# A nanobody against dethiobiotin synthetase BioD

Target, ATP-dependent dethiobiotin synthetase BioD from Enterobacterales: MFKRFFITGTDTAVGKTVVSRALLQALAAEGKSVAGYKPVAKGSKETPDGLRNKDALILQSVSTLALPYDAVNPIALSEDESSVAHSSPINYGLLTDGLQRLSGQVDHVVVEGTGGWRSLMNDLRPLSEWVVQEQLPVLMVVGIQEGCINHALLTAQAIANDGLPLIGWVAKPH

Starting nanobody: QVQLQESGGGLVQAGGSLRLSCAASGSIEDYWGVGWYRQAPGKQREFVAISLFNFVLYAGSVKGRFTISRDNAKNTVYLQMNSLEPEDTAVYYCNVEDDDDDYWGQGTQVTVSA

A model of the two together, with the target as the first chain:
């Protein structure tokens, strides 16, 4: 199993977090230490402790360490921030530092994307640019909907064209 | 939403086999994950197996001995447990999950005697 790898989807809300949780749980059940990492989260909600993302909370809960939220999800965007382009670029150094810290503490890090491979963050850049910088192997989750085969083929070609290994895919039939 | 009912547990000697069943009140094809977990006395619930459509994942301690399978017509998931060991003694829970929710059965006891 790769030390660190990236979970992408063919679209938003296609099952990435179910797959990420299952992989973390299976690796932990093999006696490995593991952490989930959601570098950028969209649609985060206000809580007394700050912005929180549901997917990141799930990843936190199935990590084999007690991790603070910010270690799992350094950039939490609210729904308003997620829907409107901003002038401030995402600080890739912050994302890389977080991944490096987790990698030093566990056997495996499962990195979960936001949206699809080319979904733009609030800075109008796809998070895939950071994934390419980090050279992460990619697992693709395919959401079942009309056109999902087309979406999966386009996504797979984009990953290959970016020079990253597509190490597998998980699909829900229908 | 969906209700899950496990059956097939019981007492078995080491080296024996059991097949657990999990009957769902509705279509389990609507959920991403269908799986099995177990909890031994005084321990935390641990992962056993999950079916993610084109993937099946197993805990390392059960690989090669346990097989998850399903009957789509009956909305039923199975766990075939072979070469049972006393360390497999636990309450076994069926689980279905998607992005928003997960659902659990009440559990079935498996006891493996030396």
């Amino acid at each position: 199993m790769f030390k660190r790898f990236f979970i992408t989807g063919t679209d938003t809300a296609v099952g990435k977090t179910v797959v990420s949780r299952a992989l973390l749980q299976a690796l932990a059940a093999e006696g490995k230490s593991v952490a989930g990492y959601k570098p950028v989260a969209k649609g985060s909600k206000e809580t007394p402790d700050g912005l929180r993302n549901k997917d990141a909370l799930i990843l936190q809960s199935v990590s084999t360490l007690a991790l603070p939220y910010d270690a799992v999800n350094p950039i939490a965007l609210s729904e308003d921030e997620s829907s409107v382009a901003h002038s401030s670029p995402i600080n890739y150094g912050l994302l890389t530092d977080g991944l490096q810290r987790l990698s030093g503490q566990v056997d495996h890090v499962v990195v979960e994307g936001t949206g699809g491979w080319r979904s733009l963050m609030n800075d109008l850049r796809p998070l895939s640019e950071w994934v390419v910088q980090e050279q992460l192997p990619v697992l693709m989750v395919v959401g079942i909907q009309e056109g999902c085969i087309n979406h999966a083929l386009l996504t797979a070609q984009a990953i290959a064209n970016d020079g990253l290994p597509l190490i597998g895919w998980v699909a829900k039939p229908h | 939403q969906v209700q899950l009912q496990e059956s097939g547990g019981g007492l078995v000697q080491a080296g024996g086999s059991l097949r657990l069943s999990c009957a769902a009140s509705g279509s389990i094809e609507d959920y991403w994950g269908v799986g099995w977990y177990r909890q031994a006395p005084g321990k935390q619930r641990e992962f056993v197996a999950i079916s993610l459509f084109n993937f099946v994942l197993y805990a390392g301690s059960v690989k090669g001995r346990f097989t998850i399978s399903r009957d789509n017509a009956k909305n039923t998931v199975y766990l075939q447990m072979n070469s049972l060991e006393p360390e497999d003694t636990a309450v076994y829970y069926c689980n279905v999950e998607d992005d928003d929710d997960d659902y659990w059965g009440q559990g079935t006891q498996v006891t493996v005697s030396a």

The site centres on a target helix that presents nonpolar Val18, Val19, Ala22, Leu23, Ala26 and Ala29 alongside polar Arg21, Gln25 and Glu30. Nearby lie the target's Ala13–Gly15 loop, its Trp169–His174 loop, Val141 and Lys54. Numbering runs sequentially along each chain and follows no antibody scheme.

All structures and outcomes here are computed, and none has been confirmed by experiment. Every swap is made in the binder, on the running best, which begins as the starting nanobody.

## CDR1 and CDR2 along the helix and loops

Would Trp32→Met be a gain or a loss for binding?

Result: A predicted gain. In CDR1, Trp32 hydrogen-bonds to the backbone of target Val14 and lies against target residues including Val18, Val141 and Lys172. Methionine gives up that bond and the Val141 contact but reaches target Val19, Val170 and Pro173, while binder Asp99 gains a salt bridge to target Lys172. A flexible nonpolar chain may fit between helix and loop better than a rigid double ring. Met32 is carried forward.

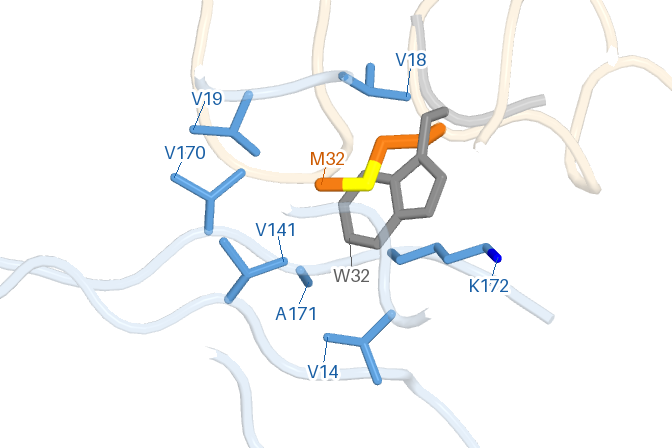
Trp32→Met near target Val14, Val18, Val19, Val170 and Lys172, with the old side chain gray, the new one orange and target residues blue. Throughout, dashed lines are the polar contacts of just the one model drawn; only those that persist from model to model count as bonds in the text.

What is the net effect on binding of Ala59→Arg?

Result: No net effect is predicted. Ala59 in CDR2 only grazes target Ala29. Arginine rests against it more fully, but binder Gly60 loses its backbone hydrogen bond to that same residue. The two changes may offset each other, and the running best keeps alanine.

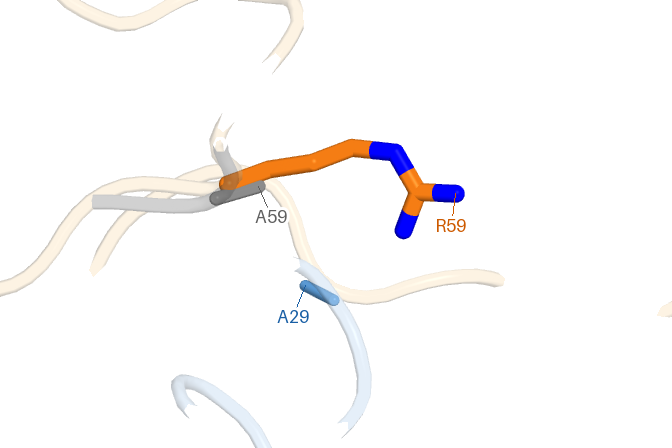
Ala59→Arg beside target Ala29.

Does the Phe53→Gly mutant hold onto the target as well as the running best?

Result: Yes, and it is predicted to hold even better. Phe53 in CDR2 leans on target Ala171 and Pro173, whereas glycine hardly meets that loop. Binder Leu52 now reaches target Val18 and Val19, and binder Asp30 gains a backbone hydrogen bond to target Lys172, although the Asp99 salt bridge and some other contacts disappear. Removing the ring plausibly lets its neighbours settle closer. Gly53 is carried forward.

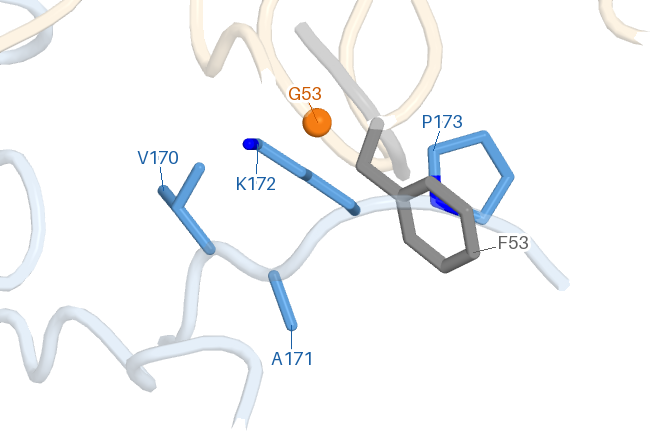
Phe53→Gly beside target Val170, Ala171, Lys172 and Pro173.

Would Tyr31→Phe be expected to raise or lower binding?

Result: Neither; predicted binding stays about the same. Both rings at this CDR1 position merely brush target Lys172, so the tyrosine hydroxyl appears to contribute little. Tyr31 stays.

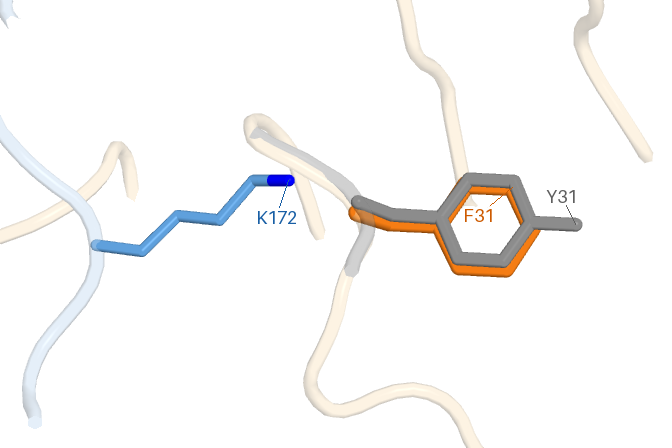
Tyr31→Phe near target Lys172.

Is Phe55→Gly expected to enhance or reduce affinity?

Result: It is expected to reduce it greatly. Phe55 in CDR2 covers target Val170, and with glycine there the binder cannot be placed reliably on the target. Lost nonpolar contact and a looser backbone are both possible causes. The running best keeps Phe55.

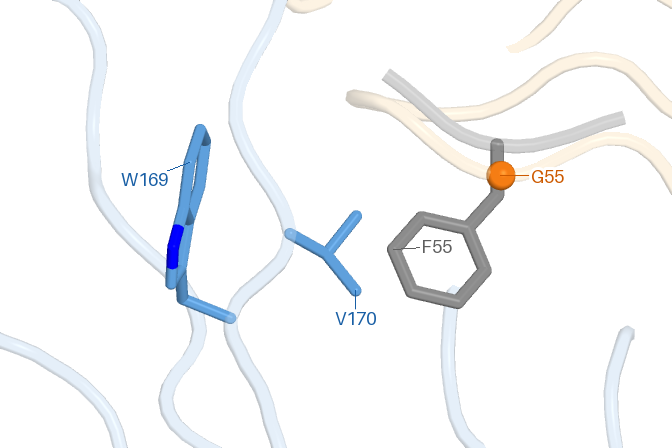
Phe55→Gly, laid onto the earlier design's pose, beside target Trp169 and Val170.

## CDR3 and the other loops around the helix

Would Asp98→Thr be a gain or a loss for binding?

Result: A large predicted loss. Either residue at this CDR3 position makes only marginal contact with target Val18, so direct contacts do not explain the drop. Elsewhere, binder Met32, Arg70 and Asp99 lose contact with target Lys172, Pro173 and Ala13, respectively. Aspartate may support a loop shape that branched threonine disturbs. Asp98 stays.

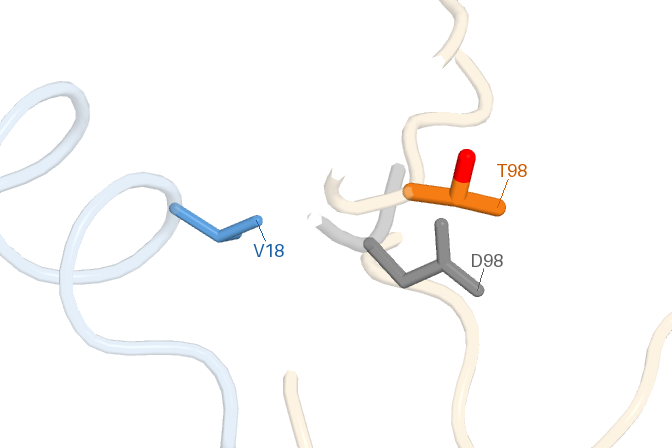
Asp98→Thr near target Val18.

What is the net effect on binding of Glu29→Asp/Met32→Phe/Asp102→Glu?

Result: A large net loss is predicted. Binder residue 29 remains at the fringe, and Glu102 in CDR3 preserves the salt bridge to target Arg21. Phe32 touches more of the target than methionine does, adding Gly15, Val141 and more of the loop around Ala171, but binder Leu52 comes away from target Val18 and Val19. The ring may prop CDR2 off the helix, though no single swap can be blamed. None is kept.

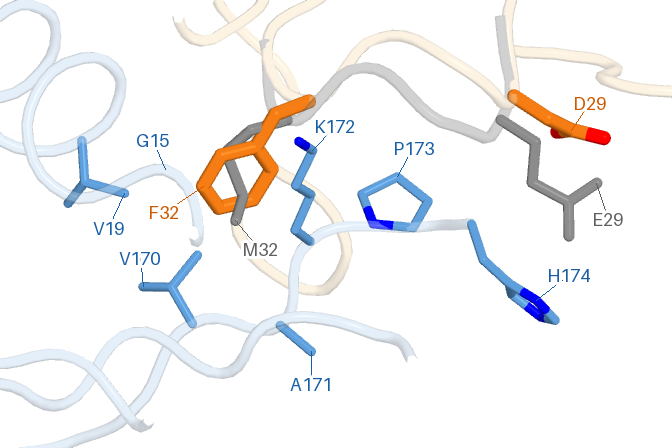
Met32→Phe and Glu29→Asp near target Gly15, Val19 and the Val170–His174 stretch.

Does the Ile50→Leu mutant hold onto the target as well as before?

Result: No, it is predicted to hold far less well. Ile50 in CDR2 sits against target Ala22, while the leucine mutant yields no trustworthy arrangement of the complex. Both side chains are nonpolar and alike in size, which suggests that the position of the branch matters, either against the helix or within the nanobody. Ile50 stays.

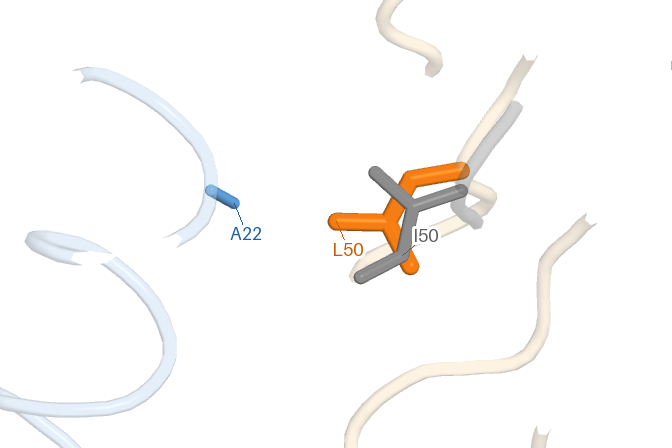
Ile50→Leu beside target Ala22.

Would Leu57→Gly/Asp99→Asn/Asp100→Glu be expected to raise or lower binding?

Result: Lower it sharply, according to the prediction. Leu57 in CDR2 lies across target Ala22, Leu23 and Ala26. In CDR3, Asp99 hydrogen-bonds to the backbone of target Val14 and Gly15, and Asp100 forms a salt bridge with target Lys54. The mutant has no dependable placement. It removes a nonpolar side chain, neutralises one acid and lengthens another, and any of these could be responsible. The running best is unchanged.

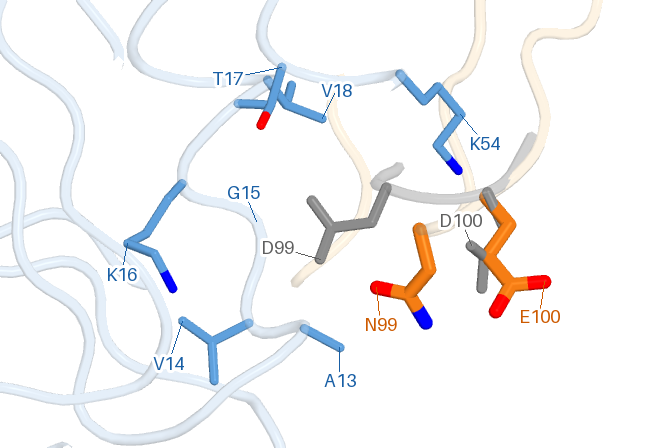
Asp99→Asn and Asp100→Glu, laid onto the earlier design's pose, near target Ala13–Val18 and Lys54.

## The nonpolar patch and target Arg21

Is Leu52→Val/Asp102→Glu expected to enhance or reduce affinity?

Result: It is expected to enhance it. Val52 in CDR2 meets target Val18, Val19 and Ala22 just as leucine does, and Glu102 keeps the salt bridge to target Arg21. With the same partners, the contacts offer no clear explanation. Compact valine might fit the helix more neatly, or longer glutamate might reach the arginine more easily. Both swaps are carried forward.

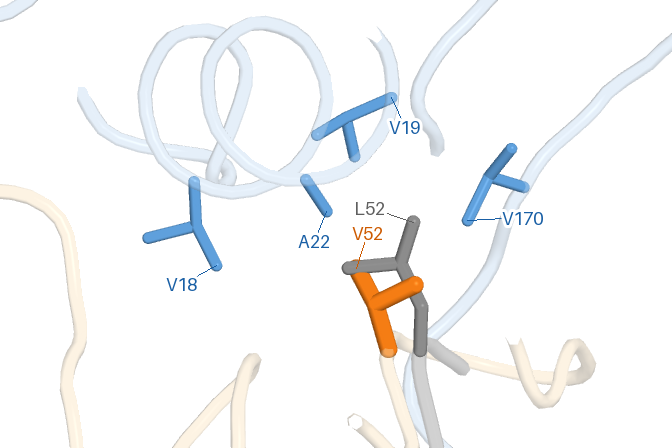
Leu52→Val among target Val18, Val19, Ala22 and Val170.

Would Phe55→Leu be a gain or a loss for binding?

Result: A predicted gain. Leucine maintains the contact with target Val170. Its binder neighbour Asn54 gains a hydrogen bond to the backbone of target Trp169, while binder Val52 loses touch with target Ala22. Together with the glycine mutant, this suggests that position 55 needs nonpolar bulk but no ring, and that leucine lets the two loops align better. Leu55 is carried forward.

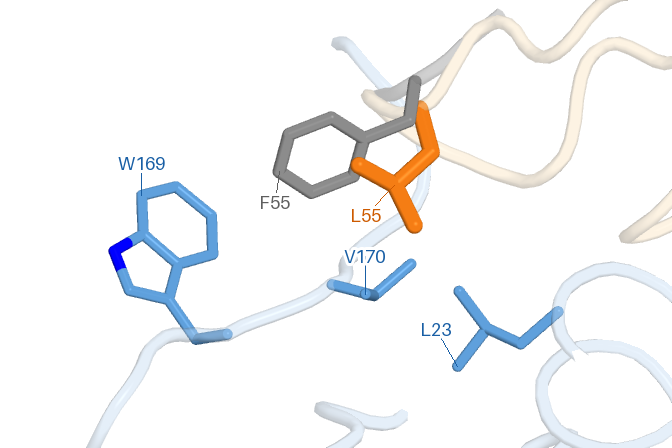
Phe55→Leu near target Leu23, Trp169 and Val170.

What is the net effect on binding of Ile28→Leu/Val56→Ile/Glu97→Gln?

Result: A net gain is predicted. Positions 28 in CDR1 and 56 in CDR2 have no consistent contact with the target before or after. In CDR3, Gln97 still rests on target Val18 but gives up glutamate's salt bridge to target Arg21. That bridge may be dispensable because binder Glu102 already pairs with the arginine. The contacts do not explain the gain, which could also arise within the nanobody. All three swaps are carried forward.

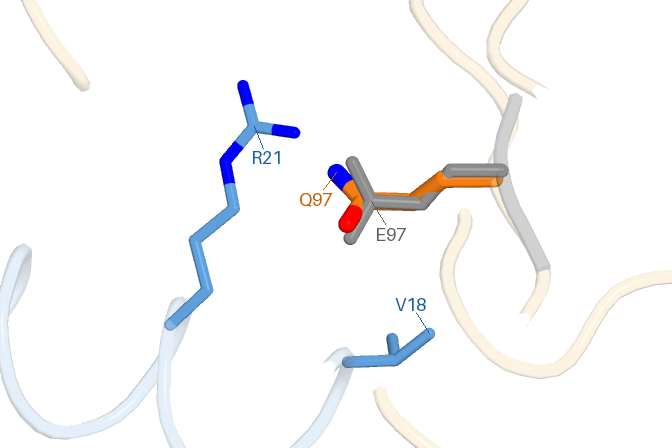
Glu97→Gln beside target Val18 and Arg21.

## The helix face and its flanking loops

Does the Leu55→Met/Leu57→Phe/Asp101→Ile mutant hold onto the target as well as before?

Result: No, it is predicted to hold less well. In the running best, Leu55 touches target Leu23 as well as Val170, whereas methionine reaches only Val170. Phe57 meets the same helix residues as leucine, and position 101 in CDR3 loses its faint contact with target Lys54.

Binder Asp98 gains a salt bridge to target Lys172, but binder Met32 and Ile50 part from target Ala171 and Ala22, respectively, and binder Asp99 loses its backbone hydrogen bond to target Lys54. The larger ring may shift the binder on the helix, though the swaps cannot be separated. None is kept.

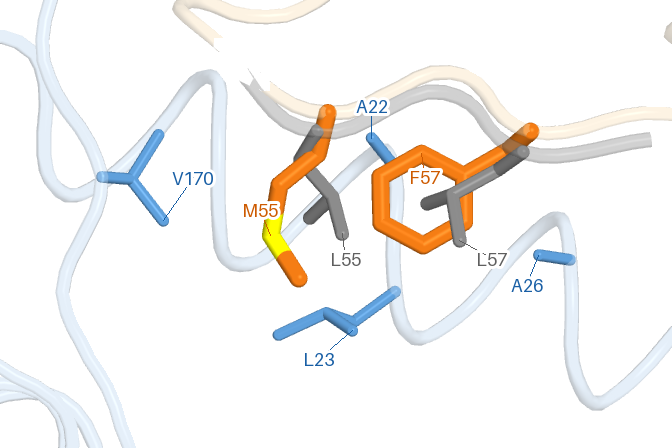
Leu57→Phe and Leu55→Met against target Ala22, Leu23, Ala26 and Val170.

Would Gly33→Phe/Asp99→Leu be expected to raise or lower binding?

Result: It is expected to lower it greatly. Gly33 in CDR1 lies just within reach of target Val18, and binder Asp99 hydrogen-bonds to the backbone of target Val14 and Gly15. No reliable complex emerges for the mutant. A leucine side chain cannot make those bonds, and a ring may find no room at position 33, so either swap could account for the loss. Neither is kept.

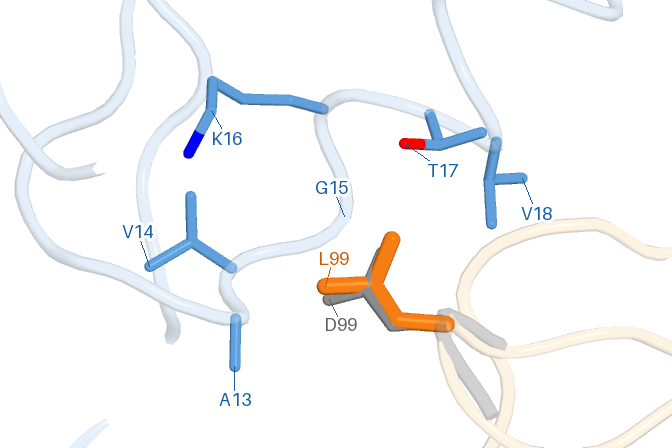
Asp99→Leu, laid onto the earlier design's pose, beside target Ala13–Val18.

Is Val52→Leu/Gly53→Phe expected to enhance or reduce affinity?

Result: It is expected to reduce it. Both CDR2 positions return to their starting residues. Leu52 touches target Ala22 in place of Val18 and Val19, and Phe53 leans on target Pro173. Binder Met32 trades target Ala171 for Gly15 and Val19. Since Leu52 does reach both valines when next to Gly53, the ring again seems to hold it away, although the leucine may contribute too. Val52 and Gly53 stay.

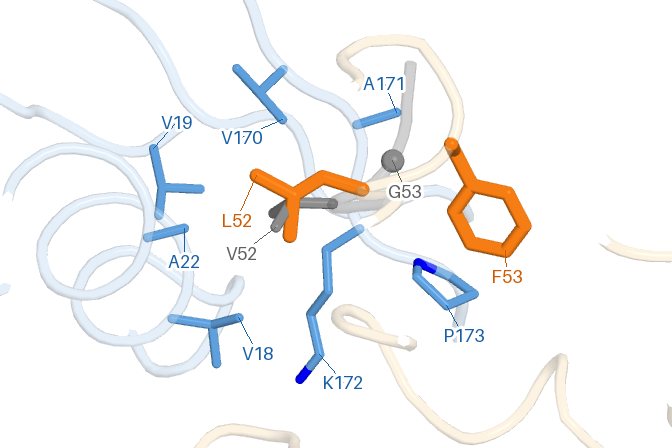
Val52→Leu and Gly53→Phe near target Val18, Val19, Ala22 and Val170–Pro173.

Would Leu57→Arg be a gain or a loss for binding?

Result: A large predicted loss. Leu57 covers target Ala22, Leu23 and Ala26, and with arginine the binder's position becomes uncertain. These nonpolar side chains offer no partner for a charge, so burying a long, charged group there is probably costly. Leu57 stays.

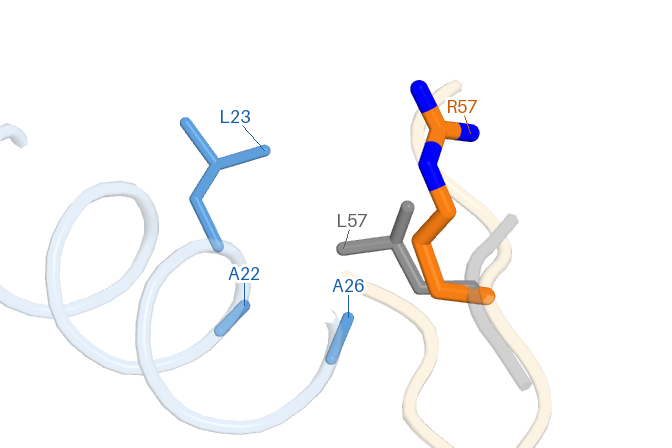
Leu57→Arg against target Ala22, Leu23 and Ala26.

## The whole interface

The overall best design carries Ile28→Leu/Trp32→Met/Leu52→Val/Phe53→Gly/Phe55→Leu/Val56→Ile/Glu97→Gln/Asp102→Glu. It is predicted to bind far better than the starting nanobody, and its interface is modelled with confidence.

Final nanobody: QVQLQESGGGLVQAGGSLRLSCAASGSLEDYMGVGWYRQAPGKQREFVAISVGNLILYAGSVKGRFTISRDNAKNTVYLQMNSLEPEDTAVYYCNVQDDDDEYWGQGTQVTVSA

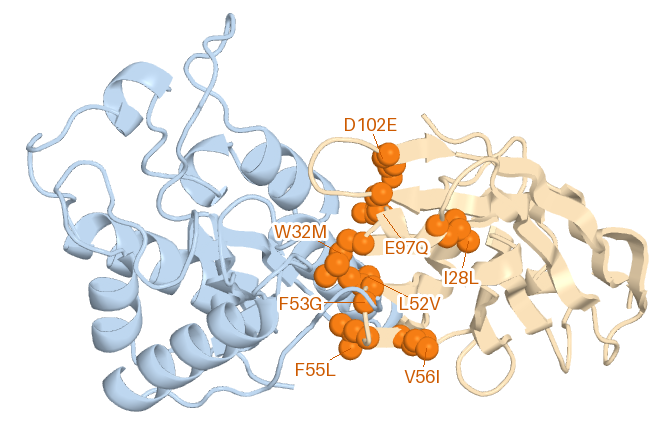
The whole final complex, with the target pale blue, the binder pale orange and side chains that differ from the start as orange spheres.

The predictions favor moderately sized nonpolar side chains over the target's helix and neighbouring loop. Binder Met32 and Val52 meet target Val18, binder Ile50 and Leu57 cover the surface around target Ala22, and binder Leu55 spans target Leu23 and Val170. Glycine is preferred to phenylalanine at binder position 53, apparently because it leaves room for this fit.

Polar contacts surround that core. Binder Asn54 bonds to the backbone of target Trp169 and Ala171, and binder Asp99 to that of target Val14 and Gly15. Acids at binder positions 100 and 102 pair with target Lys54 and Arg21, while position 97 can be neutral. In the binder's framework, Tyr37, Phe47, Gly60 and Lys63 engage the target helix from Gln25 to Glu30, though no mutant tests them.

Single swaps argue against aromatic bulk in the form of Trp32, Phe53 or Phe55, and strongly against stripping position 55 to glycine or putting arginine at 57. They also warn against the modest-looking Ile50→Leu and Asp98→Thr. Combined swaps suggest, less firmly, keeping binder Gly33 and Asp99 and avoiding phenylalanine at 32 and 57.